Side-chain replacements in a minibinder against a DUF2190 family protein

The target was a DUF2190 family protein from Alphaproteobacteria.

Target sequence: MADVNYTINGQVAKGALSQSFAASGVTADMNTTGMIALTLNLGTATQAISTASLSSVGIAFARSLATTGTHTVSFGRLDGTTLYEAVTLRAGEAAVMRLAAGDYGAKAVVANSRLVISIYEG

Starting binder sequence: SLIKEIEEVIKKKKITDDEVNKINQRHGEFAKEPKYSELMFAGMQSLADAQAADGGSSDGKKVRKALREILKELKKLQ

Structure prediction before any mutation:
Amino acid sequence: MADVNYTINGQVAKGALSQSFAASGVTADMNTTGMIALTLNLGTATQAISTASLSSVGIAFARSLATTGTHTVSFGRLDGTTLYEAVTLRAGEAAVMRLAAGDYGAKAVVANSRLVISIYEG
Amino acid sequence: SLIKEIEEVIKKKKITDDEVNKINQRHGEFAKEPKYSELMFAGMQSLADAQAADGGSSDGKKVRKALREILKELKKLQ
């Protein structure tokens, strides 16, 4: 059994645009056993996401718990105090991706916006 | 000790997300020891789920329940 297994399905329909995407049973390996899991209460200032308990970052799952569509949360690479936003999530949106090596952080456009995030060993 | 850290947080009338996140970070550290590994991963996930379910409520009912269960299991391992 693969270390990580997930499925992504999507359908886009707007006017003449009608497309779908499916990737079932996508597998990913972990070099060792480990994870972090957090629900972050974000403000407008960048907050570091500590990955100190991991040897390397791997697959991440993220979801915004915001309920107002314009209350976006973002996370991405952190270089010093500068956040390079790789992912921006609107209310209820989710993402899965393998993280590149480096430090990570998050912020929100509205204080007290919550981000659910788990990161597994690379 | 992680037990004392959890006991102190449970005693508070209000538990902040930052306090829970610090406990979760400690879970990651303790998960490196084989004796605690299974409990720490399960506890870490349970706490994050409880935080999400409480929806920012300062009452923290689900977070407190998760912390009490983790504490109970930790004491069995000592």
């Amino acid at each position: 059994m693969a270390d990580v297994n997930y499925t992504i399905n999507g359908q886009v329909a707007k006017g003449a645009l009608s497309q779908s995407f499916a990737a079932s049973g996508v597998t990913a390996d972990m070099n060792t056993t480990g994870m972090i899991a957090l629900t972050l209460n974000l403000g407008t200032a960048t907050q570091a996401i500590s990955t100190a308990s991991l040897s390397s970052v791997g697959i991440a799952f993220a979801r915004s718990l915001a309920t107002t569509g314009t209350h976006t949360v973002s996370f991405g690479r952190l270089d010093g105090t500068t956040l390079y936003e790789a992912v921006t999530l609107r209310a209820g949106e989710a993402a899965v991706m393998r993280l590149a090596a480096g430090d990570y952080g998050a912020k929100a456009v509205v204080a007290n916006s919550r981000l659910v995030i788990s990161i597994y060993e690379g | 000790s992680l037990i004392k850290e959890i006991e102190e947080v449970i005693k508070k009338k209000k538990i902040t997300d930052d306090e829970v996140n610090k406990i979760n970070q400690r879970h990651g550290e303790f998960a490196k020891e084989p004796k605690y590994s299974e409990l720490m991963f399960a506890g870490m996930q349970s706490l994050a789920d409880a935080q999400a379910a409480d929806g920012g409520s300062s009452d923290g009912k689900k977070v407190r329940k998760a912390l009490r269960e983790i504490l109970k299991e930790l004491k069995k391992l000592q």

All structures and binding outcomes described here were predicted by computation, and none was measured.

Step 1. The first replacement in the binder was Gln51 to Trp, in helix 3. The glutamine had rested against target Thr39 and made backbone hydrogen bonds with both Thr39 and Arg114. The variant was predicted to bind more weakly, so the starting design remained the running best. No reliable bound arrangement emerged, perhaps because a bulky indole could not reproduce the hydrogen bonding of a slender amide.

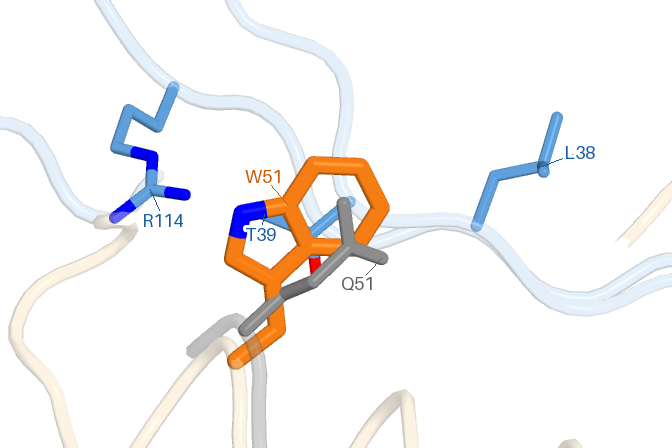
Gln51 to Trp, overlaid on the earlier pose, with the old side chain gray, the new one orange, and target Leu38, Thr39 and Arg114 blue. Dashes in these pictures mark polar contacts in a single prediction; the discussion ignores those that don't recur across predictions.

Step 2. Binder Ala52, which only grazed target Thr39, Leu65 and Val116 from helix 3, was changed to Leu. Predicted affinity decreased, and the replacement was dropped. The variant could not be placed on the target with confidence. A larger, branched side chain may have needed more room than this position offered, despite its hydrophobic neighbours.

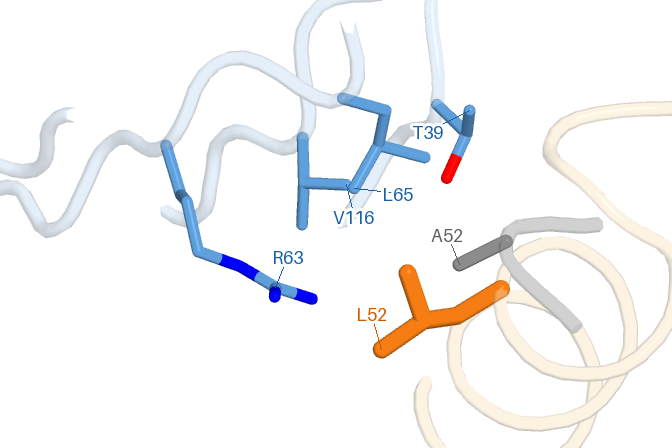
Ala52 to Leu, overlaid on the earlier pose beside target Thr39, Arg63, Leu65 and Val116.

Step 3. Gln51 to Pro again replaced the binder residue that bonded to target Thr39 and Arg114. This design underperformed the starting one in silico and was set aside. Its binding mode was uncertain. Proline has no side-chain amide and tends to distort helices, and either property could have contributed.

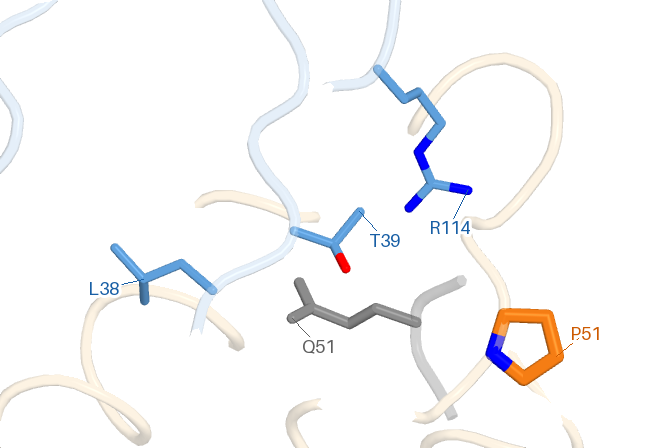
Gln51 to Pro, overlaid on the earlier pose near target Leu38, Thr39 and Arg114.

Step 4. In helix 2 of the binder, Gln25 to Leu replaced a residue in marginal contact with target Ser50. The variant was predicted to bind more tightly and became the running best. Leu25 lay against target Ile36, Leu38 and Ser50, and covering these largely nonpolar side chains probably supplied the gain. Elsewhere, binder Asp17 acquired a hydrogen bond to target Asn41, while binder Ala48 lost its packing on target Ala37 and Leu38 and its backbone hydrogen bond to Thr39.

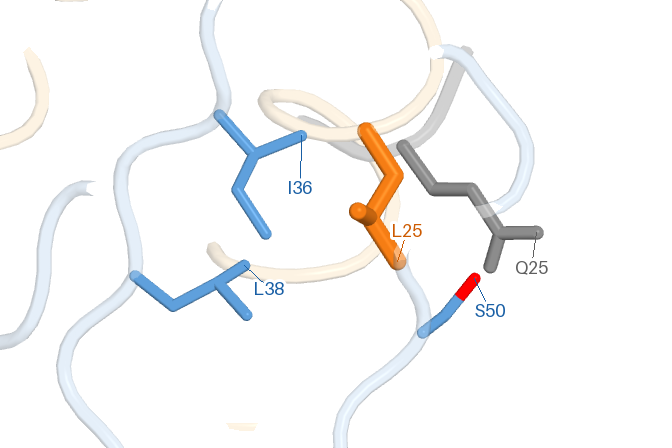
Gln25 to Leu, with target Ile36, Leu38 and Ser50.

Step 5. The next replacement was Ala52 to Ser, where the binder's alanine now brushed target Thr39, Leu65, Arg114 and Val116. Predicted binding was stronger, and Ser52 joined Leu25 in the running best. The serine touched the same residues just as lightly, so the contacts did not explain the gain. A small hydroxyl group may have suited the partly polar surroundings.

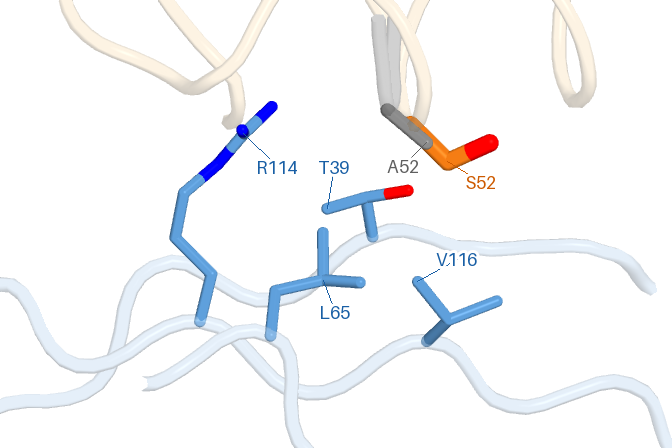
Ala52 to Ser, with target Thr39, Leu65, Arg114 and Val116.

Step 6. Gly55 to Asn added a side chain in the binder loop after helix 3, where glycine had only just reached target Arg114. Predicted affinity decreased sharply, and glycine was retained. Asn55 made similarly faint contact with the arginine, and binder Asp17 lost its hydrogen bond to target Asn41. Accommodating a side chain of this size may have shifted the loop and disturbed the nearby polar contacts.

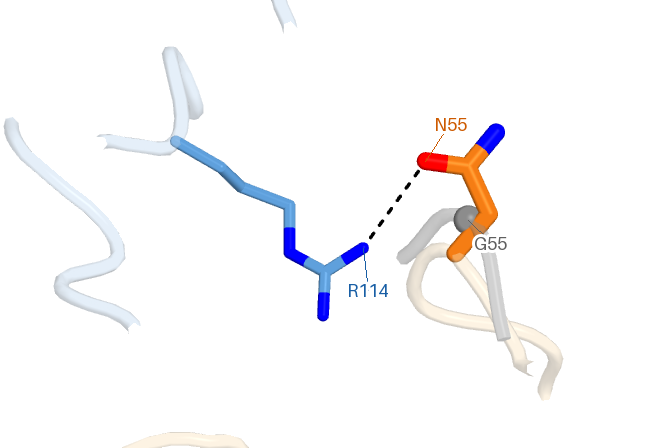
Gly55 to Asn, with target Arg114.

Step 7. In the same binder loop, Asp54 to Asn neutralized a residue lying at the fringe of target Arg114. The variant was predicted to bind far worse and was discarded. It yielded no dependable complex to inspect. Because the two side chains are nearly the same shape, the loss suggested a role for the negative charge, either in attracting the arginine or in organizing the loop.

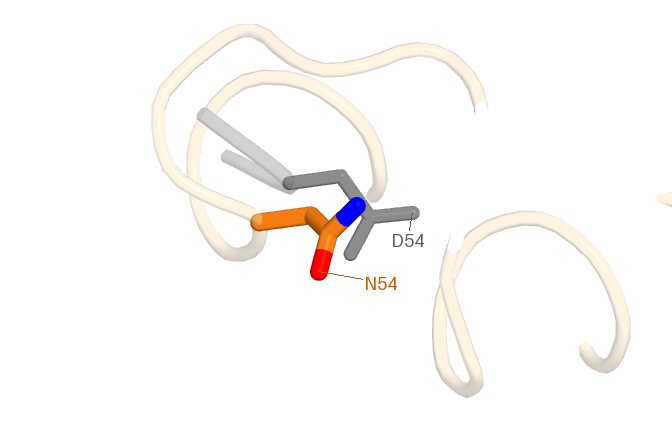
Asp54 to Asn, overlaid on the earlier pose, with no target residue near enough to be drawn.

Step 8. Two binder replacements were made together, Glu29 to Trp and Phe41 to Val. Glu29 in helix 2 had skimmed target Ser53, while Phe41 in helix 3 had covered target Thr33, Gly34 and Met35. The pair greatly underperformed in silico, and neither was kept. The bound position became uncertain. Valine probably could not span the surface that the phenyl ring had covered, but the tryptophan could also have been responsible.

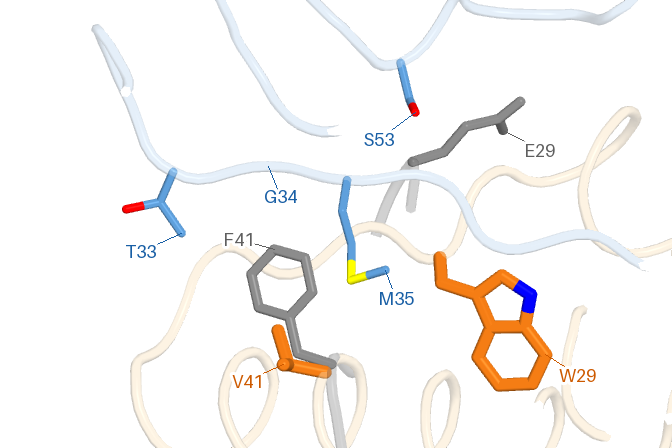
Glu29 to Trp and Phe41 to Val, overlaid on the earlier pose with target Thr33, Gly34, Met35 and Ser53.

Step 9. Asp17 to Glu lengthened an acidic side chain in binder helix 2. The aspartate had formed a salt bridge with target Arg114, and had both touched and hydrogen-bonded to target Asn41. Predicted binding was much weaker, leaving the running best unchanged. No trustworthy new contacts could be assigned. Since the charge was conserved, the extra methylene probably put the carboxylate out of register with its partners.

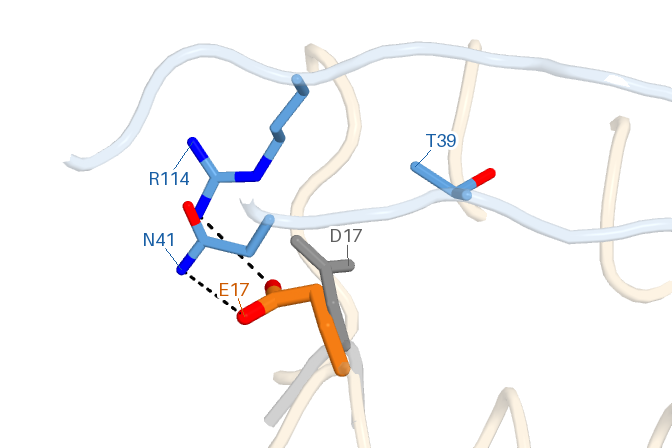
Asp17 to Glu, with target Thr39, Asn41 and Arg114.

Step 10. This step combined Lys32 to Tyr in binder helix 2 with Met44 to Val in helix 3. The lysine had leaned on target Ser53, and the methionine had stretched along target Met35, Ile36 and Ala37. The variant was predicted to bind far more weakly and was not carried forward. It found no convincing placement. Valine's shorter reach and lower helix propensity offered one explanation and tyrosine's rigid bulk another, and the two could not be separated.

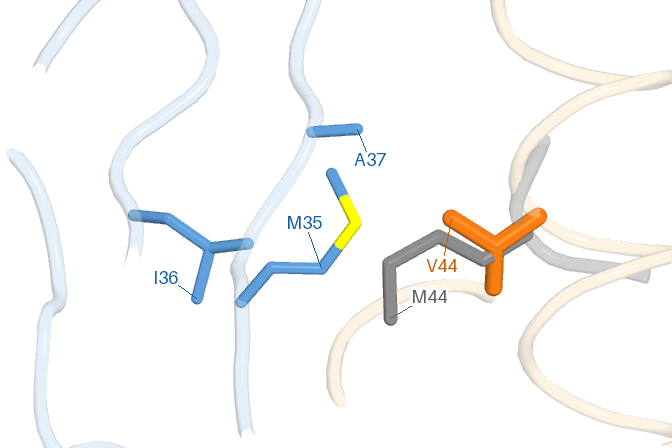
Met44 to Val, overlaid on the earlier pose beside target Met35, Ile36 and Ala37.

Step 11. Binder Asn24, which hydrogen-bonded from helix 2 to the backbone of target Ala37, was changed to Gln. Predicted affinity increased, making this the running best. Gln24 preserved the hydrogen bond and also packed against Ala37, although binder Leu25 lost its packing on target Ile36. The additional methylene seemed to provide surface contact while leaving the amide within reach of the strand.

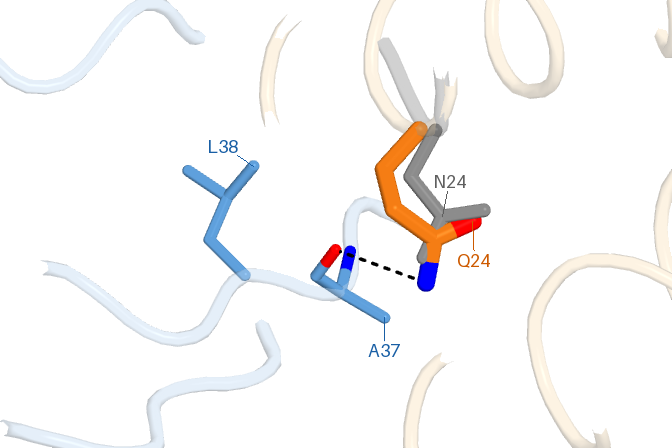
Asn24 to Gln, with target Ala37 and Leu38.

Step 12. Gln51 to Arg was tried on this new background, in which the binder's glutamine still engaged target Thr39 and Arg114. The design was predicted to bind much worse, and glutamine stayed. The complex was too uncertain to interpret. Arginine can donate hydrogen bonds, but its greater length and a positive charge near target Arg114 probably made it a poor substitute.

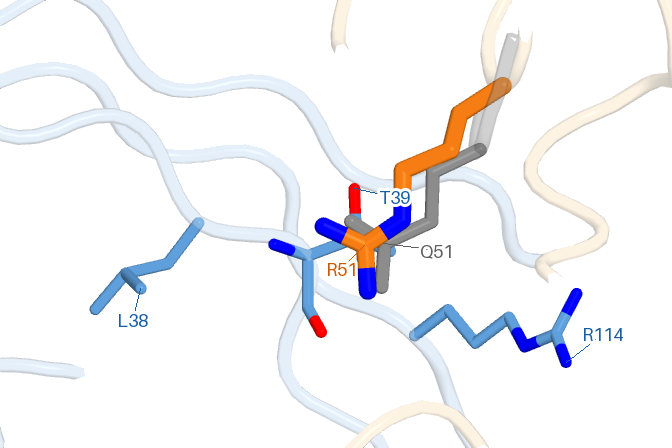
Gln51 to Arg, with target Leu38, Thr39 and Arg114.

Step 13. Gln51 to Ala trimmed the same binder side chain to a methyl group, removing the amide beside target Thr39. A large decrease in predicted affinity followed, and the running best stood. Again there was no well-defined binding mode. Alanine fits helices well and was unlikely to clash, so the simplest reading of the Trp, Pro, Arg and Ala variants was that glutamine's own interactions mattered.

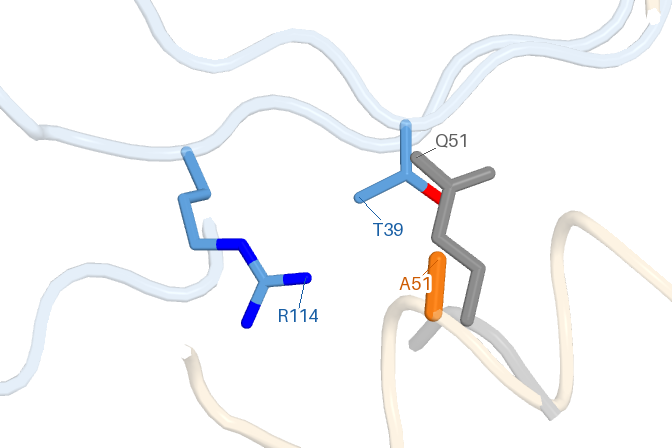
Gln51 to Ala, with target Thr39 and Arg114.

Step 14. Leu25 to Met exchanged one hydrophobic binder residue for another at the contact with target Leu38 and Ser50. The variant underperformed by a wide margin in silico and was rejected. Met25 reached the same partners, but the hydrogen bond between binder Asp17 and target Asn41 disappeared. The local contacts did not account for so large a loss, though branched leucine may have seated the helix more precisely than flexible methionine.

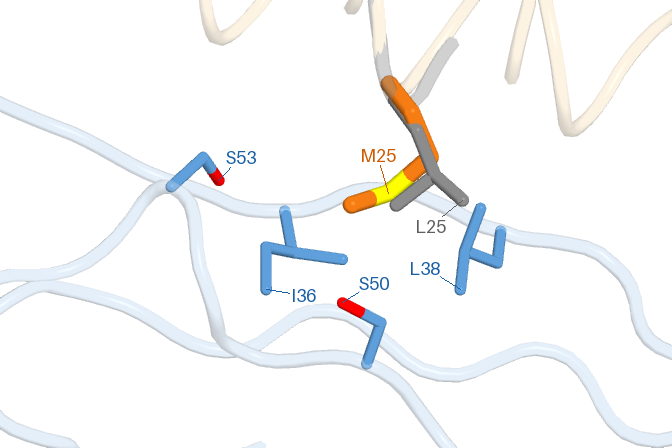
Leu25 to Met, with target Ile36, Leu38, Ser50 and Ser53.

Step 15. Gly28 to Ala in binder helix 2 was paired with Ser58 to Val in the loop. Gly28 had lightly touched target Met35 and Ser53, and Ser58 had no consistent partner on the target. Predicted binding was stronger, and both replacements entered the running best. Ala28 settled against target Ile36, while Val58 grazed target Arg114. Binder Glu29 gained a hydrogen bond to target Ser53 and binder Gly55 a backbone hydrogen bond to Arg114, whereas binder Gln24 lost its bond to the backbone of target Ala37. Alanine may have filled a small gap and steadied the helix, and valine may have adjusted the loop, but neither was tested alone.

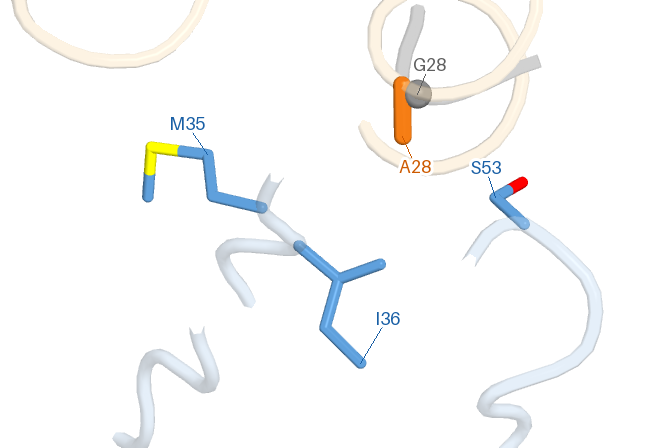
Gly28 to Ala, with target Met35, Ile36 and Ser53.

Step 16. Gly55 to Ala placed a methyl group on the binder loop residue that now made a backbone hydrogen bond with target Arg114. Predicted affinity was essentially unchanged, and the running best kept its glycine. Ala55 maintained the same bond. The position apparently had room for a methyl group, in contrast to the larger asparagine tried on an earlier background.

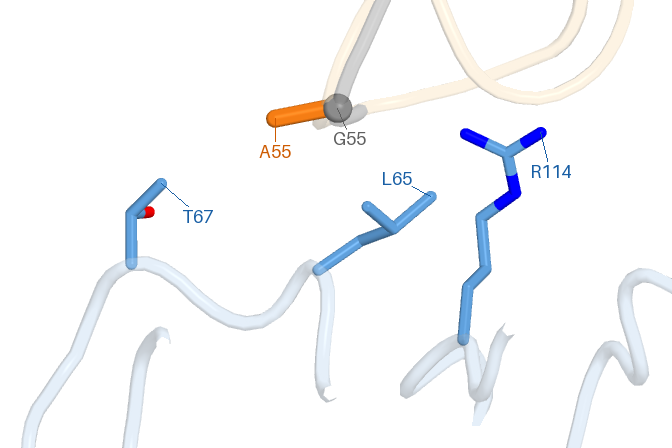
Gly55 to Ala, with target Leu65, Thr67 and Arg114.

Step 17. Leu25 to Gln restored the binder's original residue where leucine lay against target Leu38 and Ser50. The variant was predicted to bind much more weakly, so leucine remained. No credible bound structure was obtained. Together with step 4, the result suggested that this patch favored leucine's nonpolar surface over an amide, and that the intervening replacements could not compensate for its removal.

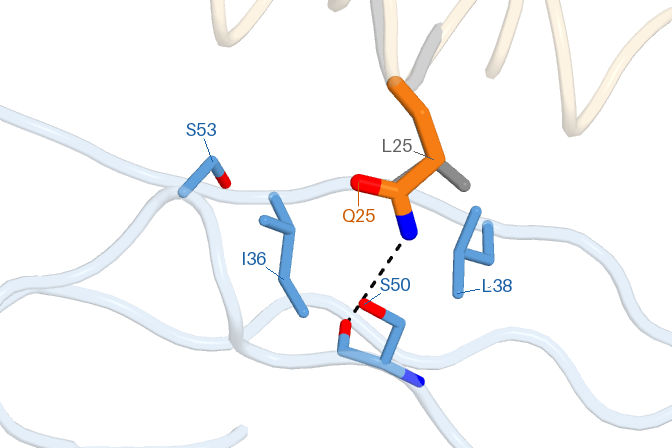
Leu25 to Gln, with target Ile36, Leu38, Ser50 and Ser53.

Step 18. Lys32 to Leu removed a positive charge from the binder residue resting on target Ser53. Predicted binding was far weaker, and the replacement was not adopted. The variant's position on the target was unresolved, so contacts gave no explanation. Both leucine here and tyrosine in step 10 lacked lysine's flexible chain and charged tip, which may have suited this polar target loop.

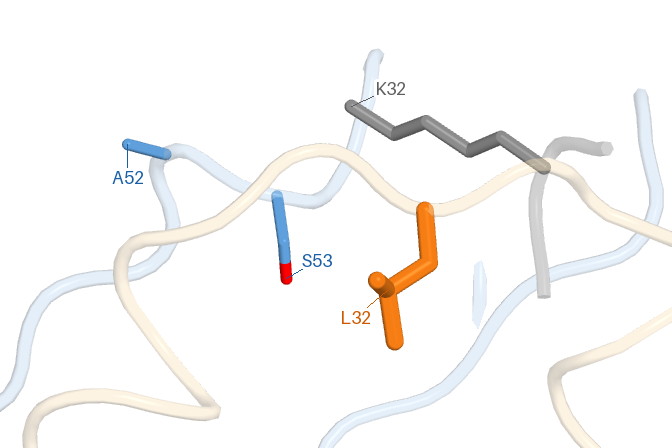
Lys32 to Leu, with target Ala52 and Ser53.

The best design overall came from step 15 and carried Asn24 to Gln, Gln25 to Leu, Gly28 to Ala, Ala52 to Ser and Ser58 to Val. It was predicted to bind far better than the starting design, and its interface was modelled with confidence.

Final binder sequence: SLIKEIEEVIKKKKITDDEVNKIQLRHAEFAKEPKYSELMFAGMQSLADAQSADGGSVDGKKVRKALREILKELKKLQ

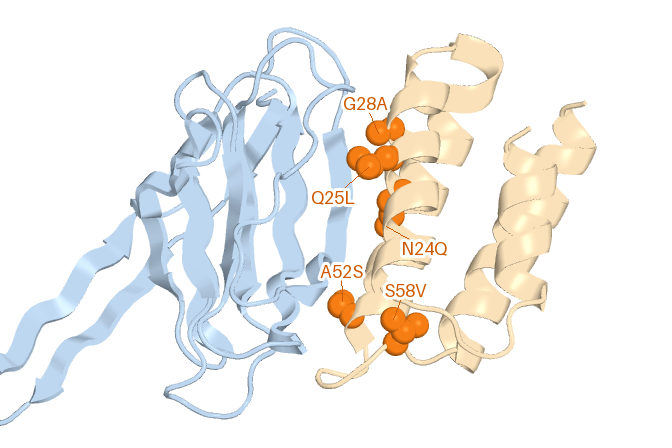
The whole final complex, with the target pale blue, the binder pale orange and the side chains that differ from the start as orange spheres.

The predictions favored a binder that covered the target strand from Met35 to Asn41 with closely fitted nonpolar groups and polar groups of the appropriate length. On the polar side, they favored binder Asp17 against target Asn41 and Arg114, and binder Gln51 against target Thr39 and Arg114. Binder Asn21 also bonded to the backbone of target Thr39, but was never varied. Near the target's arginine, the preferred binder residues were a small serine at 52, an acidic aspartate at 54, and glycine or alanine at 55. In the final model, both Asp54 and Gly55 made backbone hydrogen bonds with that arginine.

For packing, the predictions favored binder Leu25 on target Leu38 and Ser50, binder Gln24 on target Ala37, and binder Ala28 on target Ile36, the last supported only in combination with Val58. Binder Phe41 and Met44 covered target Thr33 to Ile36 and appeared worth keeping large and hydrophobic, although each was changed only as part of a pair. Facing target Ser53, the favored design retained the long, charged Glu29 and Lys32.

The predictions disfavored every replacement tried for binder Gln51, as well as leucine at 32 or 52, asparagine at 55 and glutamine at 25. Chemical similarity was no safeguard, since Asp17 to Glu, Leu25 to Met and Asp54 to Asn each caused a large loss of predicted affinity.